# Side-chain substitutions in a minibinder for MhqR

The target is the HTH-type transcriptional regulator MhqR from Oceanospirillales.

Target sequence: MTPDDAPAERFDLDQFLPYRLNHLADRISQALARLYETRHDLTVAQWRVLAWLHHREELTAKQIREATRMDKARVSRAVQGLEARELIRRRPSPEDQRRHELRLTAAGEALLAALIPEARAWEAELVAPLSIEEYRQLFELMSRLESQLTKLEA

Starting binder sequence: MSEKAEAVKNAILLVLNAGIPVPQTYFFVLQIVEDAGVPESEFPEEIREIIREAREVVKRSEQ

This is the structural model for those sequences.
Amino acid sequence: MTPDDAPAERFDLDQFLPYRLNHLADRISQALARLYETRHDLTVAQWRVLAWLHHREELTAKQIREATRMDKARVSRAVQGLEARELIRRRPSPEDQRRHELRLTAAGEALLAALIPEARAWEAELVAPLSIEEYRQLFELMSRLESQLTKLEA
Amino acid sequence: MSEKAEAVKNAILLVLNAGIPVPQTYFFVLQIVEDAGVPESEFPEEIREIIREAREVVKRSEQ
Repeated sequence: MTPDDAPAERFDLDQFLPYRLNHLADRISQALARLYETRHDLTVAQWRVLAWLHHREELTAKQIREATRMDKARVSRAVQGLEARELIRRRPSPEDQRRHELRLTAAGEALLAALIPEARAWEAELVAPLSIEEYRQLFELMSRLESQLTKLEA
Repeated sequence: MSEKAEAVKNAILLVLNAGIPVPQTYFFVLQIVEDAGVPESEFPEEIREIIREAREVVKRSEQ
């Protein structure tokens, strides 16, 4: 069979925006994971829990599952590991003592204070081929797509 | 200097040594500083000079 028998056309996933964006995001996530896995001994799941607690300060396990889109078992394991390292702690919810809210400890805050600047430095290397204007335009273009998506979901 | 200020300083130095073009280097130096919210008085003078230079370079690049 020679190359001249190849299909005349096929669907090119690399030129289909939904696939391209998902693939790029996954590759970025995996590459960034090496930073916090090697420097701070964190799993991806643990990093996600810490990042959300930094963003929202206190969350229940249910809220973490919703925010991270991780299943109950994966969240439970990540929380247990973070608790064992004293990076997070539990408190009973003021509204329901049977529910617990999670928050960063001082050690968890210190770890994130180190990790976030490192992640920014990593981002700087990733986007080095872009001018400052192109970098800003990338965010603007993503925002325009998000606005249009909101219209499509209505 | 606080632990947070130390981490910010180290990240600034990492970016400065990464071989990134100058305008982009300074852009990210400022992003690191802004994210952290550390009072600039907590940094050594050499770091404060870098931050001032970064502001000037980024401002010029936006003209």

All structures and binding outcomes here are computed predictions, not assay results.

## L14I/P21Y/F28W

With L14I/P21Y/F28W in the binder, predicted binding weakens sharply. In the starting design, L14 on helix 1 rests against target A121, and loop residue P21 grazes target A128. F28 on helix 2 lies against target E123, A124, V127 and Y135. The variant cannot be placed reliably. Tryptophan may be too bulky for that site, but the three effects cannot be separated. The starting design remains the baseline.

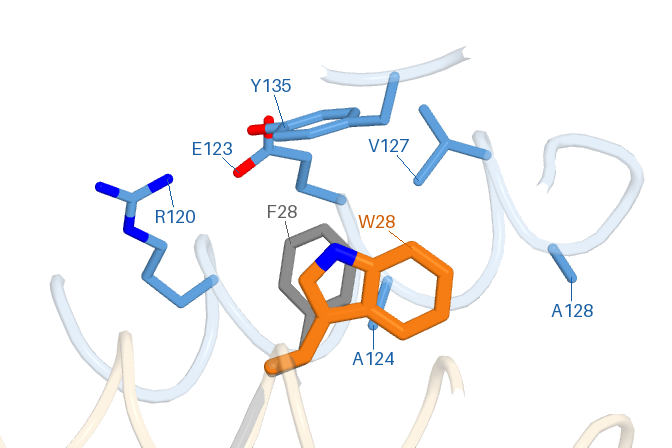
F28W, overlaid on the earlier design's pose, near target E123, A124, V127 and Y135, with the old side chain gray, the new one orange and target residues blue. Throughout, dashed lines are the polar contacts of just the one model drawn; only those that persist from model to model count as bonds in the text.

## Q31N

Predicted affinity improves with Q31N. Both amides at this helix 2 position only brush target R120. Elsewhere, binder P23 gains contact with target I132, while binder F28 loses target E123. These shifts do not clearly explain the gain. Q31N enters the baseline.

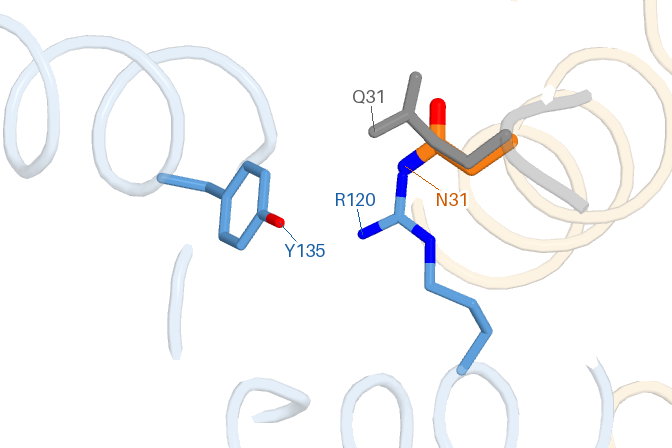
Q31N beside target R120 and Y135.

## A18E/Q24A/E62R

A18E/Q24A/E62R likely disfavors complex formation strongly. In the baseline binder, loop residue A18 touches target E125, Q24 on helix 2 meets target S131, and E62 on helix 3 forms a salt bridge with target R136. The variant has no dependable binding geometry. It would put like charges near both E125 and R136 and remove the glutamine's contact, any of which could contribute. The baseline stays.

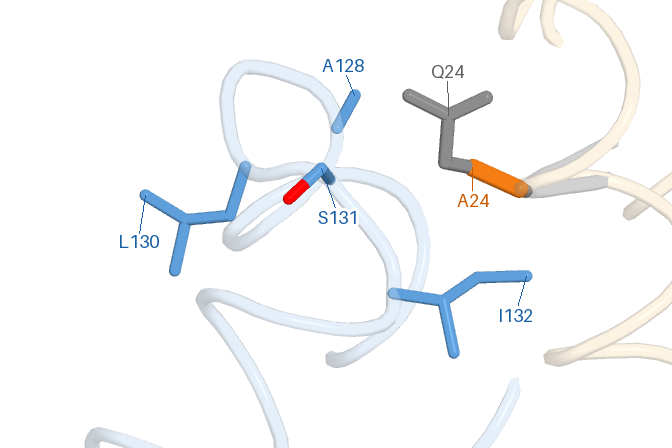
Q24A, overlaid on the earlier design's pose, near target A128, L130, S131 and I132.

## V15L

Predicted affinity after V15L stands about level with the baseline. On binder helix 1, valine touches target A121 and A124, whereas leucine keeps only A121. Binder F28 regains target E123, and binder P23 loses target I132. This small-residue surface appears to accept either aliphatic side chain. The variant is not adopted.

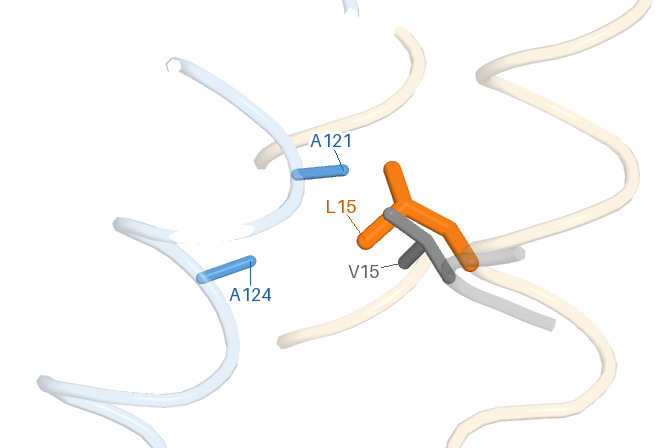
V15L against target A121 and A124.

## I20L

If I20L is introduced, binding is expected to weaken. I20 in the binder's loop covers target A124 and A128, and the leucine variant's placement is uncertain. Since the two side chains are similar in size and hydrophobicity, isoleucine's branching may matter to the fit. I20 stays.

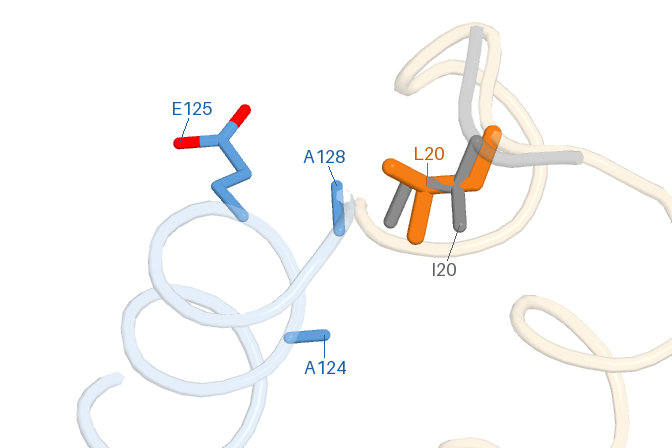
I20L near target A124, E125 and A128.

## E3I/I20A

For E3I/I20A, computed affinity is compromised. E3 on binder helix 1 only skims target A110, while I20 covers target A124 and A128. The variant yields no trustworthy arrangement. Removing most of the isoleucine side chain is a plausible cause, though the pair does not isolate it. Neither substitution is kept.

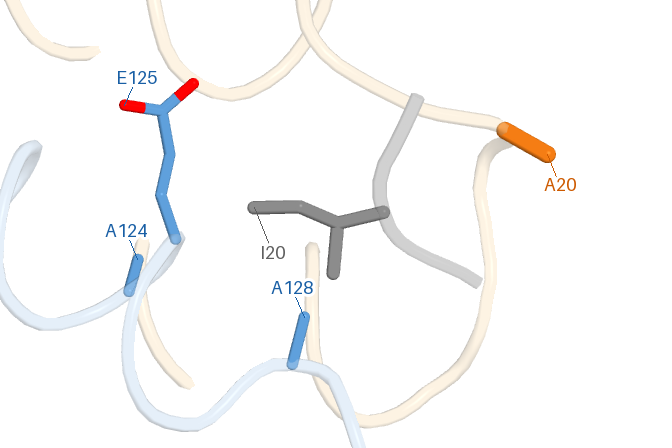
I20A, overlaid on the earlier design's pose, near target A124, E125 and A128.

## F27D

F27D is predicted to disfavor complex formation strongly. F27 on binder helix 2 sits against target I132 and Y135, and with aspartate the complex cannot be modelled with confidence. A short, charged side chain probably cannot cover this hydrophobic patch and would be costly to bury there. F27 stays.

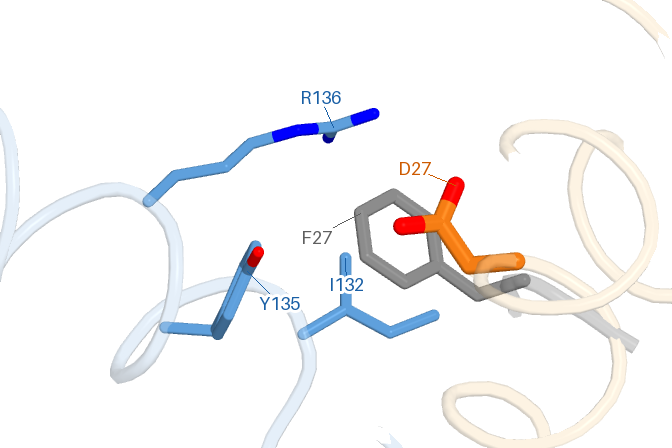
F27D, overlaid on the earlier design's pose, near target I132, Y135 and R136.

## P23K

Modelled affinity after P23K falls below the baseline's. Proline, early in binder helix 2, leans on target I132, which lysine hardly reaches. Binder F28 regains target E123, evidently without making up the difference. The compact ring may suit this spot better than a flexible, charged chain. The baseline is unchanged.

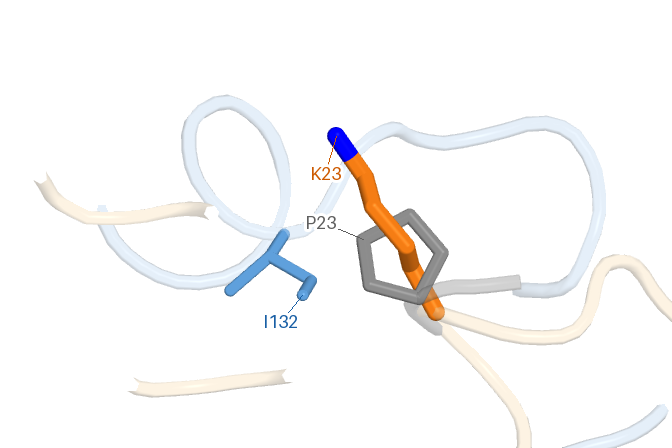
P23K beside target I132.

## P23A

With P23A, predicted binding weakens. Alanine also leaves only a faint contact with target I132, and binder F28 again picks up target E123. Because a neutral replacement fares poorly too, the likelier common cause is loss of proline's packing or its restraint on the backbone. P23 stays.

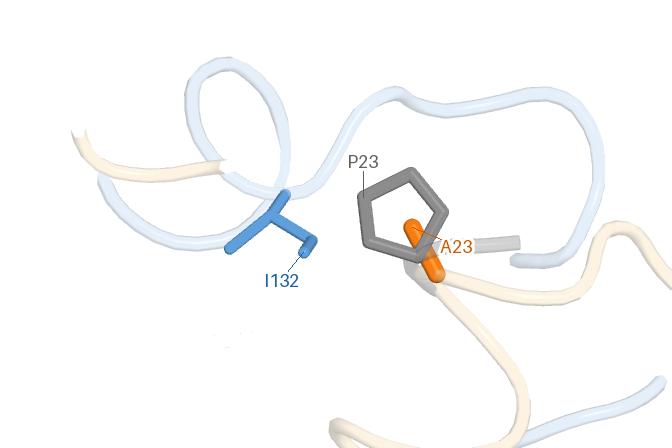
P23A beside target I132.

## L14Y/V15L/N31L

Predicted affinity is greatly improved for L14Y/V15L/N31L. Binder Y14 keeps leucine's contact with target A121 and also reaches target E125, forming a hydrogen bond. Binder L15 touches A121 but not target A124. Binder L31 settles against target R120, which asparagine only brushed, plausibly using the arginine's aliphatic stem. Binder F28 gains target E123 and binder I32 gains target P117, while binder P23 loses target I132.

V15L alone made little difference, which points toward the other two substitutions without separating them. All three enter the baseline.

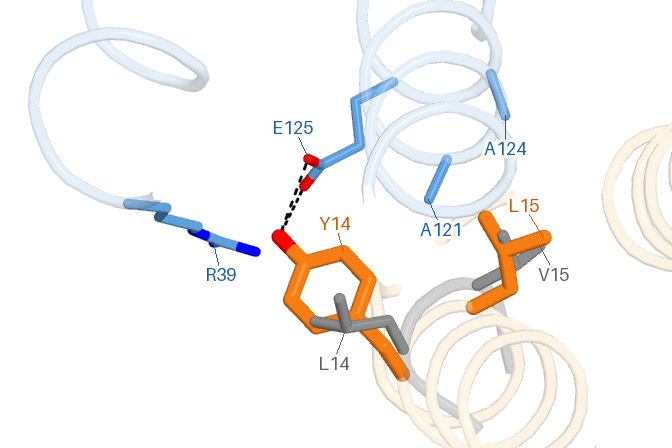
L14Y and V15L with target R39, A121, A124 and E125.

## I20A

I20A alone likely disfavors complex formation by a wide margin. In the updated baseline, the loop isoleucine spans target A124, E125 and A128, whereas alanine holds no lasting contact. New contacts from binder L15 to target A124 and binder V58 to target I132 do not compensate. The target's small alanines probably need a sizeable partner to cover them. I20 stays.

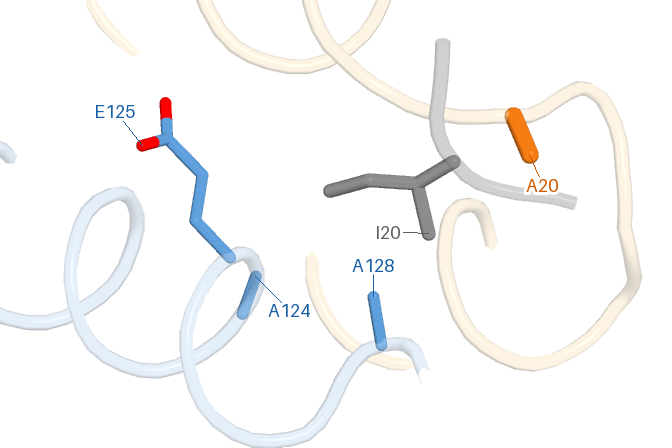
I20A near target A124, E125 and A128.

## L31R/E62Q

Computed affinity after L31R/E62Q stands below that of the baseline. Binder R31 still lies against target R120, as leucine did, but brings a positive charge close to it. Binder Q62 loses glutamate's salt bridge and packing with target R136, leaving a marginal touch. Both electrostatic changes look unfavorable, and their shares are unknown. Neither is carried forward.

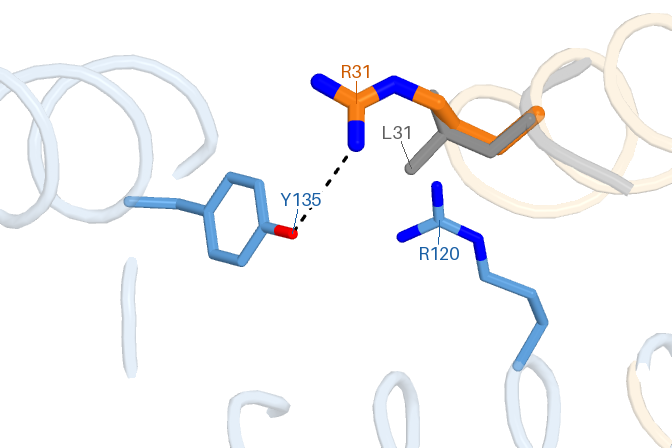
L31R beside target R120 and Y135.

## P21I/F28Y

If P21I/F28Y is introduced, binding is predicted to weaken greatly. Binder P21 has little contact with target A128, while binder F28 spans target E123, A124, V127 and Y135. The variant's position on the target is unresolved. Replacing proline could loosen the loop, and tyrosine's hydroxyl could be hard to accommodate, but neither is tested alone. The baseline stays.

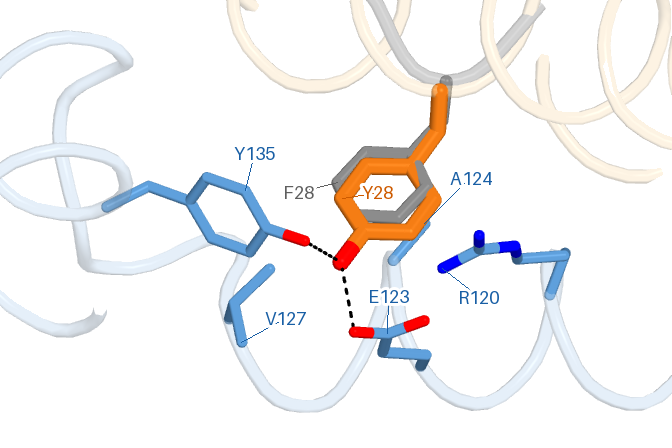
F28Y among target R120, E123, A124, V127 and Y135.

## L15Q

Expected affinity is severely compromised by L15Q. Glutamine retains leucine's contact with target A121, but binder I20 loses target A124, E125 and A128. Binder V58 gains target I132. Since valine and leucine both serve at position 15, a nonpolar side chain there may help hold the neighboring loop against the target. L15 stays.

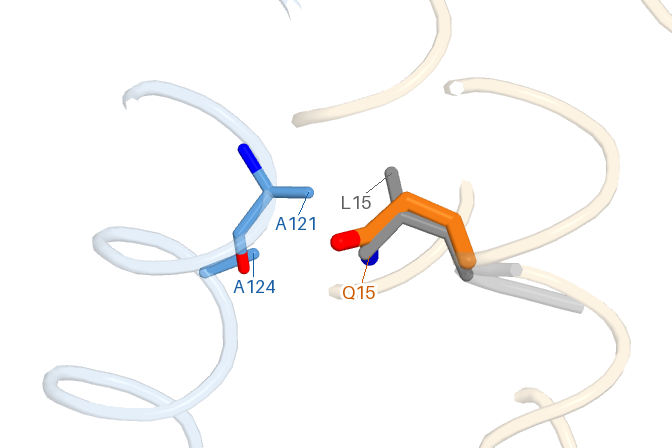
L15Q against target A121 and A124.

## F28Y/L31K/E62Q

F28Y/L31K/E62Q likely disfavors complex formation heavily. Binder Y28 keeps target A124, V127 and Y135 but loses E123. Binder K31 touches target R120 and now Y135, placing like charge near the arginine. Binder Q62 again gives up the salt bridge to target R136. The similar L31R/E62Q variant lost less, which casts suspicion on the tyrosine, although lysine and arginine need not behave alike. None is kept.

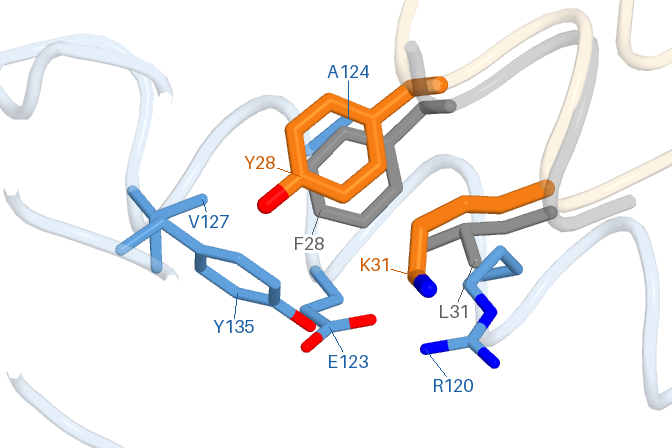
F28Y and L31K with target R120, E123, A124, V127 and Y135.

## V8A/A18K

Predicted affinity after V8A/A18K stands above that of the baseline. At position 8 on binder helix 1, valine and alanine both just graze target P117. In the binder's loop, K18 turns alanine's slight contact with target E125 into packing and a salt bridge. Binder L15 gains target A124, while binder K4 loses target A113 and binder I32 loses P117. The new charge pair is a plausible source of the gain, but V8A may contribute. Both enter the baseline.

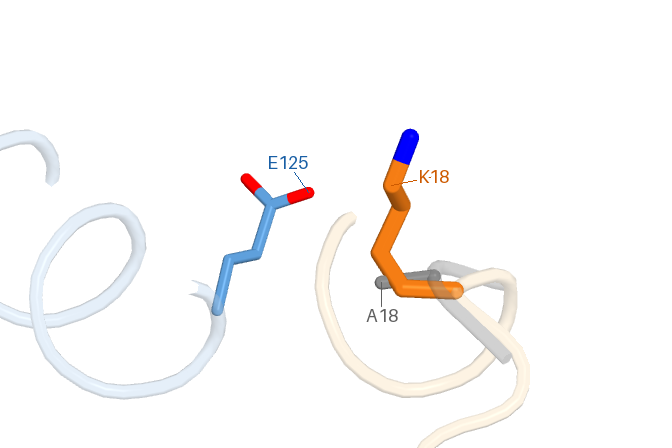
A18K beside target E125.

## The resulting design

The best design overall carries V8A/L14Y/V15L/A18K/Q31L relative to the start. Its predicted binding is far better, and its interface is modelled with confidence.

Final binder sequence: MSEKAEAAKNAILYLLNKGIPVPQTYFFVLLIVEDAGVPESEFPEEIREIIREAREVVKRSEQ

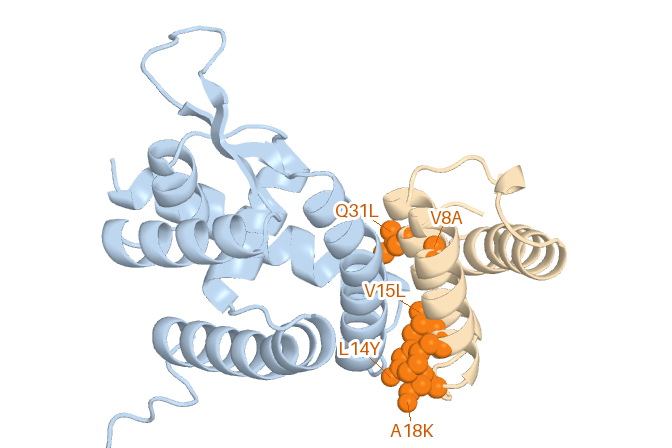
The whole final complex, with the target pale blue, the binder pale orange and side chains that differ from the start as orange spheres.

## What the predictions favor against MhqR

The predictions favor hydrophobic cover over the target's alanine-rich helix and the adjoining patch. On the binder, that means valine or leucine at 15 against target A121, isoleucine at 20 over target A124 and A128, and phenylalanine at 27 against target I132 and Y135. Single substitutions support these choices, along with proline at 23. Binder F28 spans target E123, A124, V127 and Y135 and is worth retaining, though it is only ever replaced in combinations.

Around this core, the favored design complements the target's charges. Binder Y14 and K18 engage target E125 through a hydrogen bond and a salt bridge. Binder L31 and I32 flank target R120, binder D35 pairs with its charge, and binder E62 pairs with target R136. Binder Q24 hydrogen-bonds to the backbone of target L130, and binder A11 rests on target P117. These roles come from modelled contacts and combined substitutions, so their individual worth is less certain.

In the binder, the predictions argue against glutamine at 15, leucine or alanine at 20, lysine or alanine at 23, and aspartate at 27. More tentatively, they disfavor larger aromatics at 28, an acid at 18, a positive charge at 31 and loss of the acid at 62.